The target is the subtilin biosynthesis sensor protein SpaK from unclassified Lachnospiraceae, possibly a single domain of it.

Target sequence: MFKSIDETDKFSYEDCVLTGIEKAEDGLIMDVEALIVRDNNSQNTNFTESYAGPTAIKFVDGKITDIVKAGFKYYDADGRLIKEVPDEPVVKPQWESLIKTFDGNYLPALDKGDGRYTVEIEMSEDDGTQGNSYLLTIEASGVVITWDRYLNRVGR

Starting binder sequence: GLSEEQRRELEEALRRIKSANKGAEPTLVRIPGEYVLEVPNRLSPEDERRAVRLFRRVSEEARRQ

Predicted starting complex, target first:
Amino acid sequence: MFKSIDETDKFSYEDCVLTGIEKAEDGLIMDVEALIVRDNNSQNTNFTESYAGPTAIKFVDGKITDIVKAGFKYYDADGRLIKEVPDEPVVKPQWESLIKTFDGNYLPALDKGDGRYTVEIEMSEDDGTQGNSYLLTIEASGVVITWDRYLNRVGR
Amino acid sequence: GLSEEQRRELEEALRRIKSANKGAEPTLVRIPGEYVLEVPNRLSPEDERRAVRLFRRVSEEARRQ
């Protein structure tokens, strides 16, 4: 078993898929697949970026404190702002039902802030186009990431 | 419009901007007859300006050719 402690910036999430979210007694666990372990990660002795097998991301004492439907600004080729879509808070009564929809969708980002983390979930539409993105704010004292095996090296 | 080569080069350069906010990548979106730049709201104002300037420069160069 490999165990990475507080090294969230030493993984790549570019292919990462969320497979489950679980509340534990002392934290919040996100199960993922296709997480890439960077070559500077303390647990990577493969001399190159490598895919982990099924992985648990544990937010120690973790609590979701906010969920936002991500917004965007759109610019034309002359640099003019042509559309703004604001971030939209998701009200807490809707969180449980929304979170149930995340399984099997991408987790393309996990960013560390001061005492909190932001996780992006990117939904897909049936026609293959990008659906809504949601930003989960998680307050936690740390992050412990565990996996049992490496699958294959990342082709670059 | 952008050639396929110009689009790929621009997308590569835009990916480098996301390094200031991991996962908050500005991207090109194809709409009929043109591209627009999609910028996540969480991208820093500095990186947003970089992305907009880059898109504008590449687009201007493409129009001159």

Every structure and outcome here reflects how a prediction model sees the interface, and none is a laboratory measurement.

Q: With the starting binder as the reference, what happens if we mutate its Glu5 to Arg, Ala20 to Gly and Arg57 to Glu?

A: Predicted binding is about the same, so the reference stays. None of these positions, two in helices and one in a loop, holds a steady contact with the target before or after.

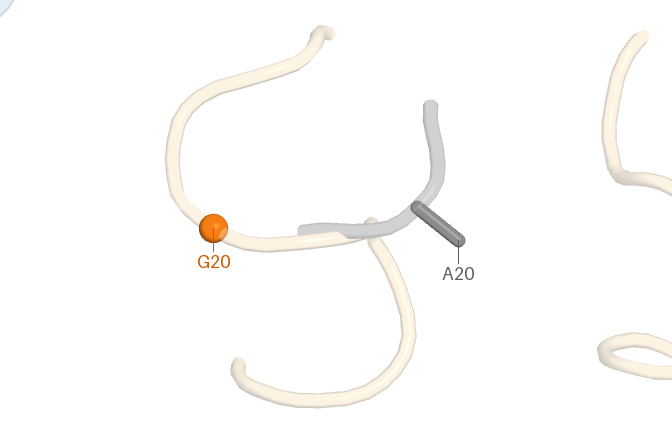
Ala20 to Gly, with the old binder overlaid on the new pose and old side chains gray, new ones orange and target residues blue, though none is near enough to draw here. Dashes in these pictures mark polar contacts in a single prediction; a bond that most other predictions lack is treated as absent in the text.

Q: What about Leu37 to Phe, in the binder's second strand?

A: The design is predicted to bind worse and is dropped. Both residues hydrogen bond backbone to backbone with the target's Tyr75, and Phe also rests against that tyrosine. These contacts do not explain the loss.

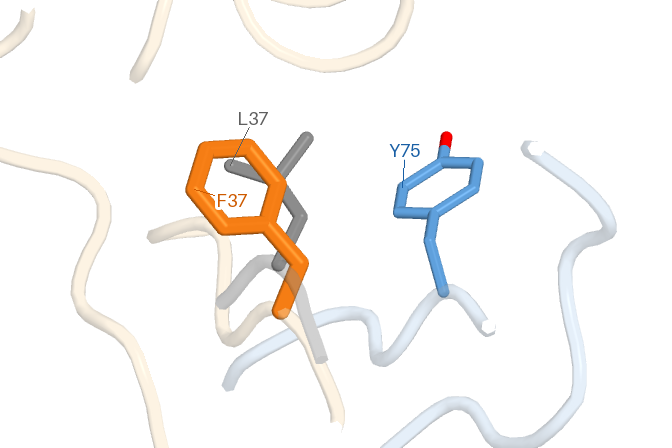
Leu37 to Phe beside the target's Tyr75.

Q: Suppose we combine Glu25 to Pro, Glu38 to Arg and Pro45 to Ala?

A: This is a better predicted binder and becomes the reference. On the second strand, Glu38 lay against the target's Phe72 and Tyr74, hydrogen bonding to the latter. Arg still lies against both rings but bonds instead to the target's Gln130 and the backbone of Gln130 and Gly131. In the binder's loop, Pro25 now grazes the target's Glu122 and Gln130, and Ala24 meets Glu122. Position 45 stays out of contact. Removing two negative charges may suit this acidic target, but no single mutation can take the credit.

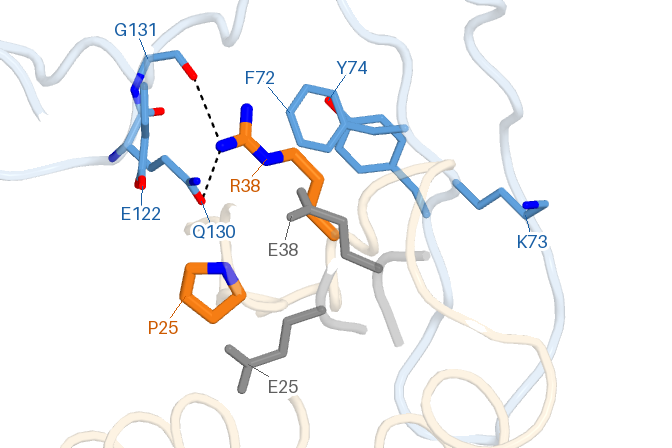
Glu38 to Arg and Glu25 to Pro, with the target's Phe72, Tyr74, Glu122, Gln130 and Gly131.

Q: How does Arg38 to Lys compare?

A: It is predicted to bind about as well, and Arg stays. Lys keeps the contacts with the target's Phe72, Tyr74 and Gly131 but loses Gln130, suggesting that arginine's fuller set of hydrogen bonds is dispensable.

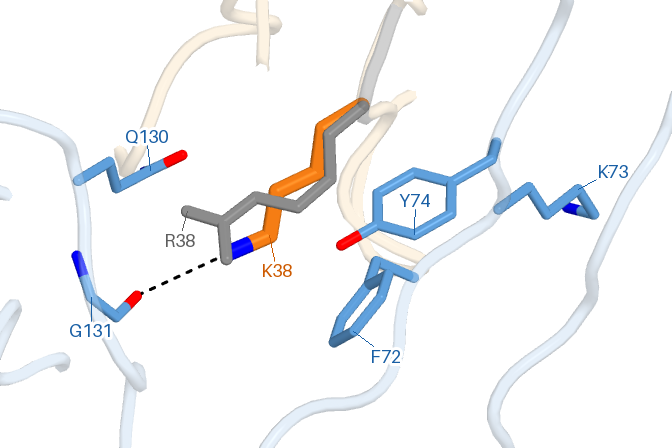
Arg38 to Lys near the target's Phe72, Tyr74, Gln130 and Gly131.

Q: And Arg8 to Glu, Ala20 to Gly and Val36 to Pro together?

A: The result is a poorer predicted binder, which we discard. Positions 8 and 20 remain off the interface. Pro36 adds the target's Tyr74 to valine's contact with Ile82, but the pose shifts and the binder's Ala24, Leu37 and Arg38 each lose a contact. Proline may distort the strand, though it is not tested alone.

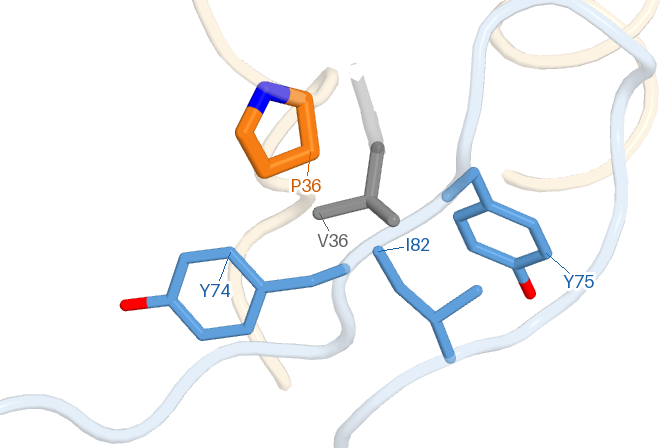
Val36 to Pro with the target's Tyr74, Tyr75 and Ile82.

Q: What does Asn41 to His do in the loop after the second strand?

A: It is predicted to bind worse, so Asn stays. Asn lies against the target's Gly71 and Phe72 and hydrogen bonds to Asp87 and the Val85 backbone. Of these partners His keeps only Gly71, turning to Lys73, Glu84 and Pro86. The binder's neighboring Arg42 also loses its salt bridge to the target's Asp111. The larger ring may fit this spot awkwardly.

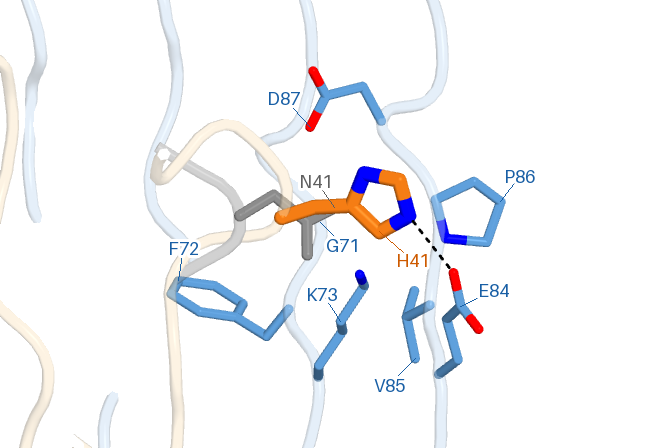
Asn41 to His among the target's Gly71, Phe72, Lys73 and Glu84 through Asp87.

Q: Next door, what comes of Arg42 to Ile?

A: This makes a poorer predicted binder and is not kept. Arg forms salt bridges with the target's Asp111 and Glu120 while leaning on Leu135. Ile touches Glu120 and Leu135 but has no charge to offer, which probably matters in such an acidic patch.

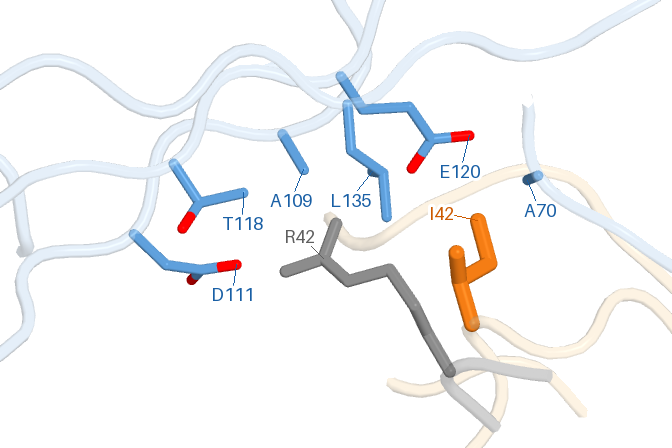
Arg42 to Ile with the target's Asp111, Glu120 and Leu135.

Q: Where do Lys22 to Pro, Tyr35 to Glu and Arg38 to Glu take us?

A: The design is predicted to bind worse, and the reference holds. Pro22 settles against the target's Asp111, and Glu35 brushes Ala77. Glu38 regains its bond to the target's Tyr74 but loses Gln130 and Gly131, while the binder's Arg42 loses its bridge to Asp111. All three mutations make the binder more negative, a plausible shared cause.

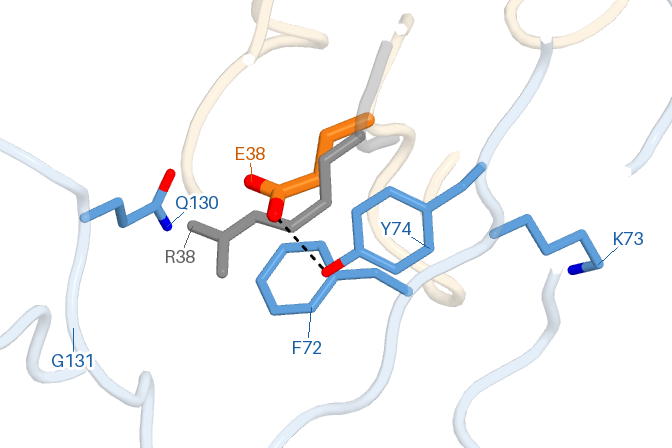
Arg38 to Glu near the target's Phe72, Tyr74, Gln130 and Gly131.

Q: What if the second strand's Val39 goes to Tyr?

A: Predicted binding is essentially unchanged, and Val stays. Tyr gives up valine's contact with the target's Tyr75 but preserves the backbone pairing with Lys73, which may be this position's main job.

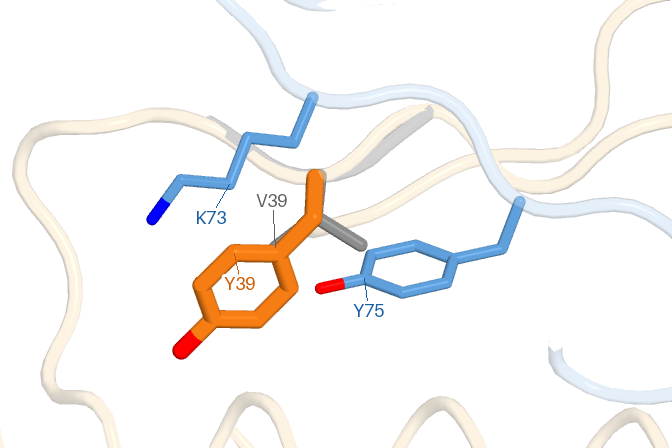
Val39 to Tyr beside the target's Lys73 and Tyr75.

Q: How do Leu37 to Ile, Asn41 to Ala and Val52 to Met fare together?

A: They give a poorer predicted binder and are set aside. Ile37 keeps leucine's contacts with the target's Tyr75. Ala41 retains only Gly71, losing Phe72, Val85 and Asp87. On the binder's second helix, Met52 still meets the target's Tyr75 but no longer Gly79. Other contacts rearrange too, so the blame cannot be assigned.

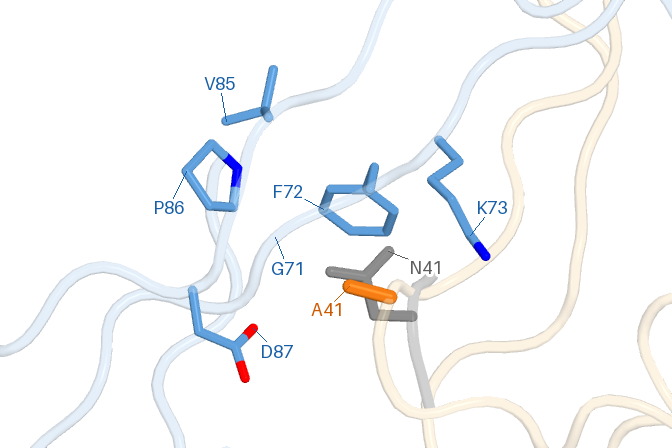
Asn41 to Ala with the target's Gly71, Phe72, Val85 and Asp87.

Q: Further along that helix, what is the effect of Arg56 to Glu?

A: The design is predicted to bind much as before, so we keep Arg. Both residues lie against the target's Asp78, and Glu adds a hydrogen bond to the Gly79 backbone. Arg makes no salt bridge here, which may be why reversing its charge is tolerated.

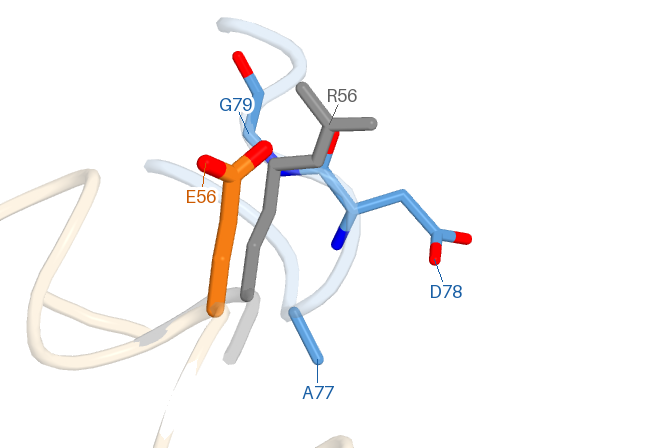
Arg56 to Glu by the target's Ala77, Asp78 and Gly79.

Q: And Thr27 to Ala, in the first strand?

A: It is a comparable predicted binder, and the reference stands. Thr hydrogen bonds to the target's Gln130, which Ala only skims. The backbone of the binder's Pro25 picks up a bond to Gln130, perhaps compensating.

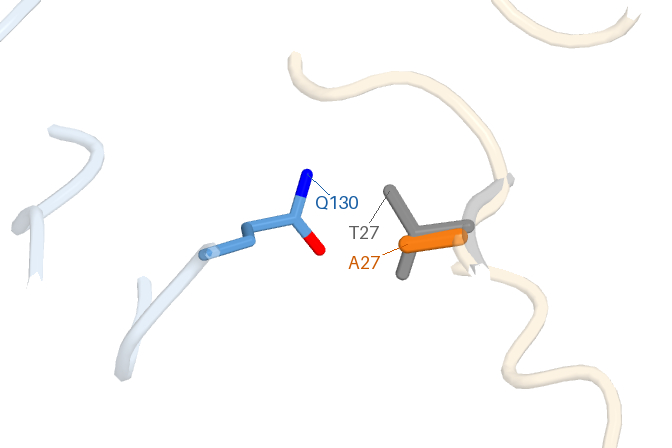
Thr27 to Ala beside the target's Gln130.

Q: What follows from Phe55 to Tyr in the second helix?

A: The design is predicted to bind worse, so Phe remains. Either ring sits on the target's Asp76 and Ala77, leaving no contact change to explain the result. The added hydroxyl may cost something to shield from water.

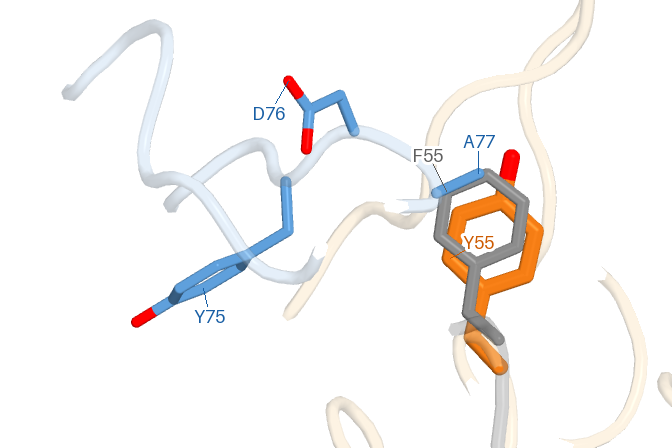
Phe55 to Tyr with the target's Tyr75, Asp76 and Ala77.

Q: Now take Pro25 to Tyr, Arg38 to Glu and Val39 to Tyr. What happens?

A: This design is predicted to bind far worse and is discarded. Tyr25 has no steady contact, and the binder's Ala24 comes off the target's Glu122. Glu38 again trades Gln130 and Gly131 for a bond to Tyr74, and Tyr39 loses Tyr75. Since Tyr39 alone is tolerated, suspicion falls on the other two mutations or on the combination.

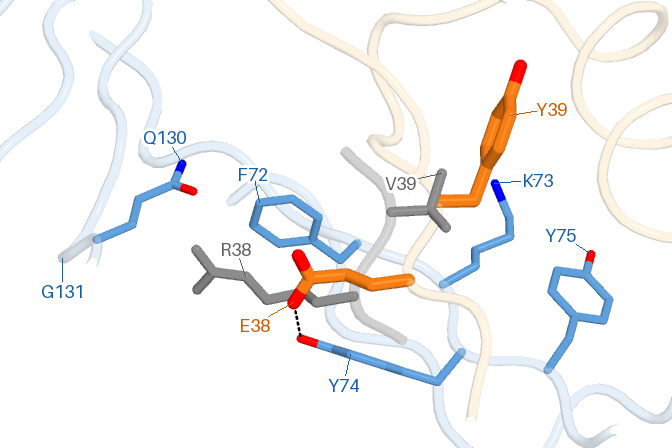
Arg38 to Glu and Val39 to Tyr, with the target's Phe72 through Tyr75, Gln130 and Gly131.

Q: What does Asn41 to Ala do by itself?

A: Predicted binding holds roughly level, and Asn is retained. Ala keeps the backbone bond to the target's Gly71 while shedding Phe72, Val85 and Asp87. The binder's Arg42 swaps its bridges to Asp111 and Glu120 for one to Asp87. So asparagine's side-chain bonds appear expendable, and Ala41 alone does not account for the earlier loss alongside Ile37 and Met52.

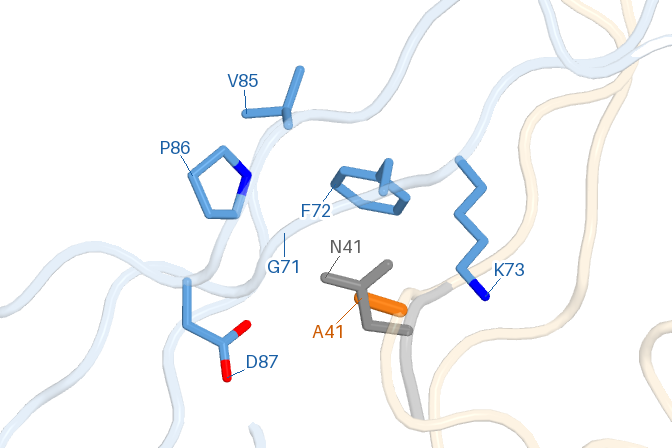
Asn41 to Ala near the target's Gly71, Phe72, Val85 and Asp87.

Q: How about Ala24 to Glu, in the loop before the first strand?

A: We get a poorer predicted binder and keep Ala. Glu preserves the backbone bond to the target's Glu120 and the contact with Glu122, adding Phe72 and a hydrogen bond to Ser133. But its charge lands near both glutamates, and repulsion probably outweighs the additions.

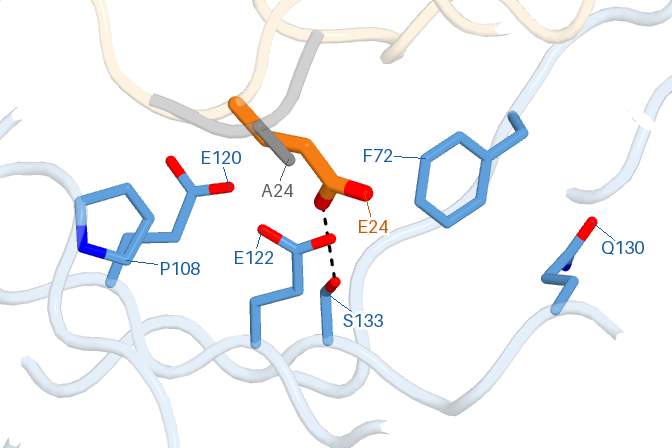
Ala24 to Glu among the target's Phe72, Glu120, Glu122 and Ser133.

Q: What happens with Arg38 to Ser?

A: The design is predicted to bind better and becomes the reference. Ser loses the target's Phe72 and Gly131 but still touches Tyr74 and hydrogen bonds to Gln130. On the binder's first strand, Val29 gains contact with the target's Thr129 and Gln130, and Arg30 bonds to the Asp127 backbone. A small side chain may let this target loop draw closer.

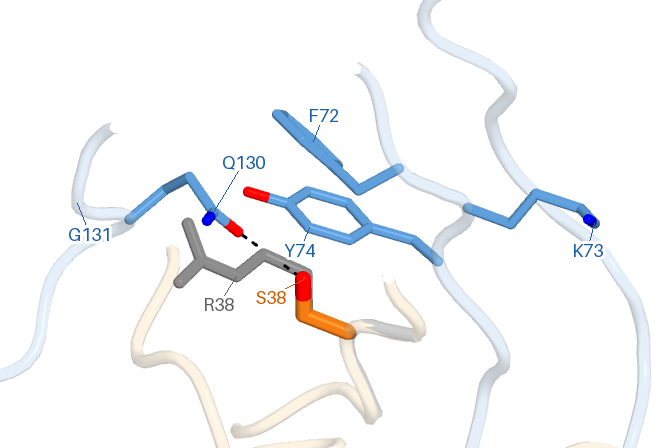
Arg38 to Ser with the target's Phe72, Tyr74, Gln130 and Gly131.

Q: What about Asn21 to Gly?

A: Predicted binding is about equal, so Asn stays. This loop residue rests on the target's Tyr13, whereas Gly only grazes Glu14, suggesting that the contact contributes little.

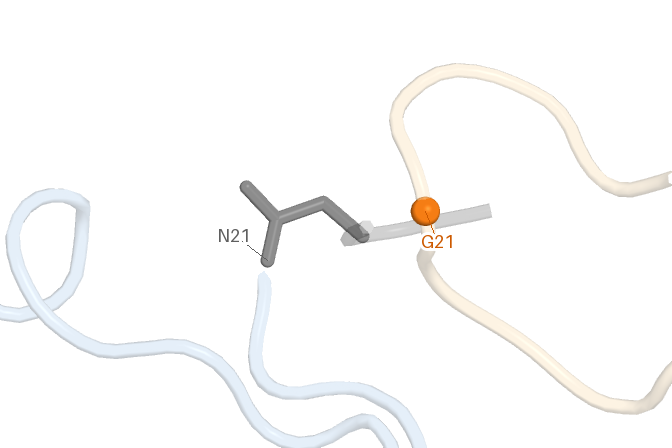
Asn21 to Gly, with the old binder overlaid on the new pose and no target residue near enough to draw.

The best design overall carries Glu25 to Pro, Glu38 to Ser and Pro45 to Ala. It is predicted to bind far better than the start, with a confidently modelled interface.

Final binder sequence: GLSEEQRRELEEALRRIKSANKGAPPTLVRIPGEYVLSVPNRLSAEDERRAVRLFRRVSEEARRQ

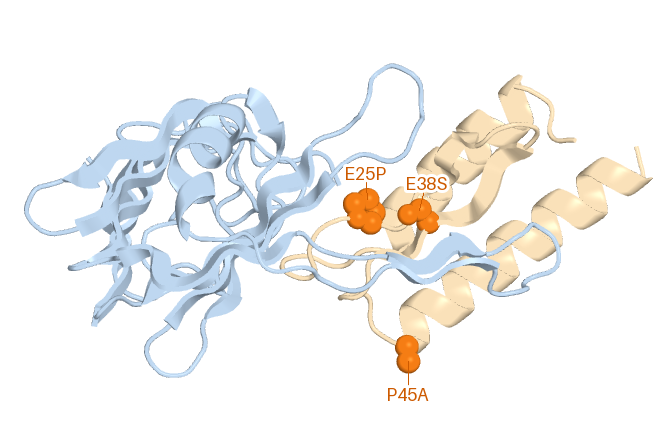
The final complex, with the target pale blue, the binder pale orange and side chains that differ from the start as orange spheres.

So what does this target want? The predictions favor a binder whose backbone at 37, 39 and 41 pairs with the target's Tyr75, Lys73 and Gly71. Along that stretch they favor Leu over Phe at 37, small polar Ser at 38, and Asn or Ala over His at 41. They also favor positive Arg42 facing the target's Asp111 and Glu120, and small, uncharged Ala24 beside its Glu120 and Glu122.

On either side, the binder's Val29 and Arg30 hold the target's loop from Asp127 to Gln130, while the second helix covers Tyr75 through Gly79. There the predictions prefer Phe to Tyr at 55, and the binder's Glu48 and Arg63, never varied, form salt bridges with the target's Lys73 and Asp78.

The predictions argue against an acid at 24 or a hydrophobic replacement for Arg42, and less firmly against Glu38 or Pro36, which are only tried alongside other mutations. Extra contacts alone do not make a better predicted binder, so check each side chain's size and charge against its surroundings.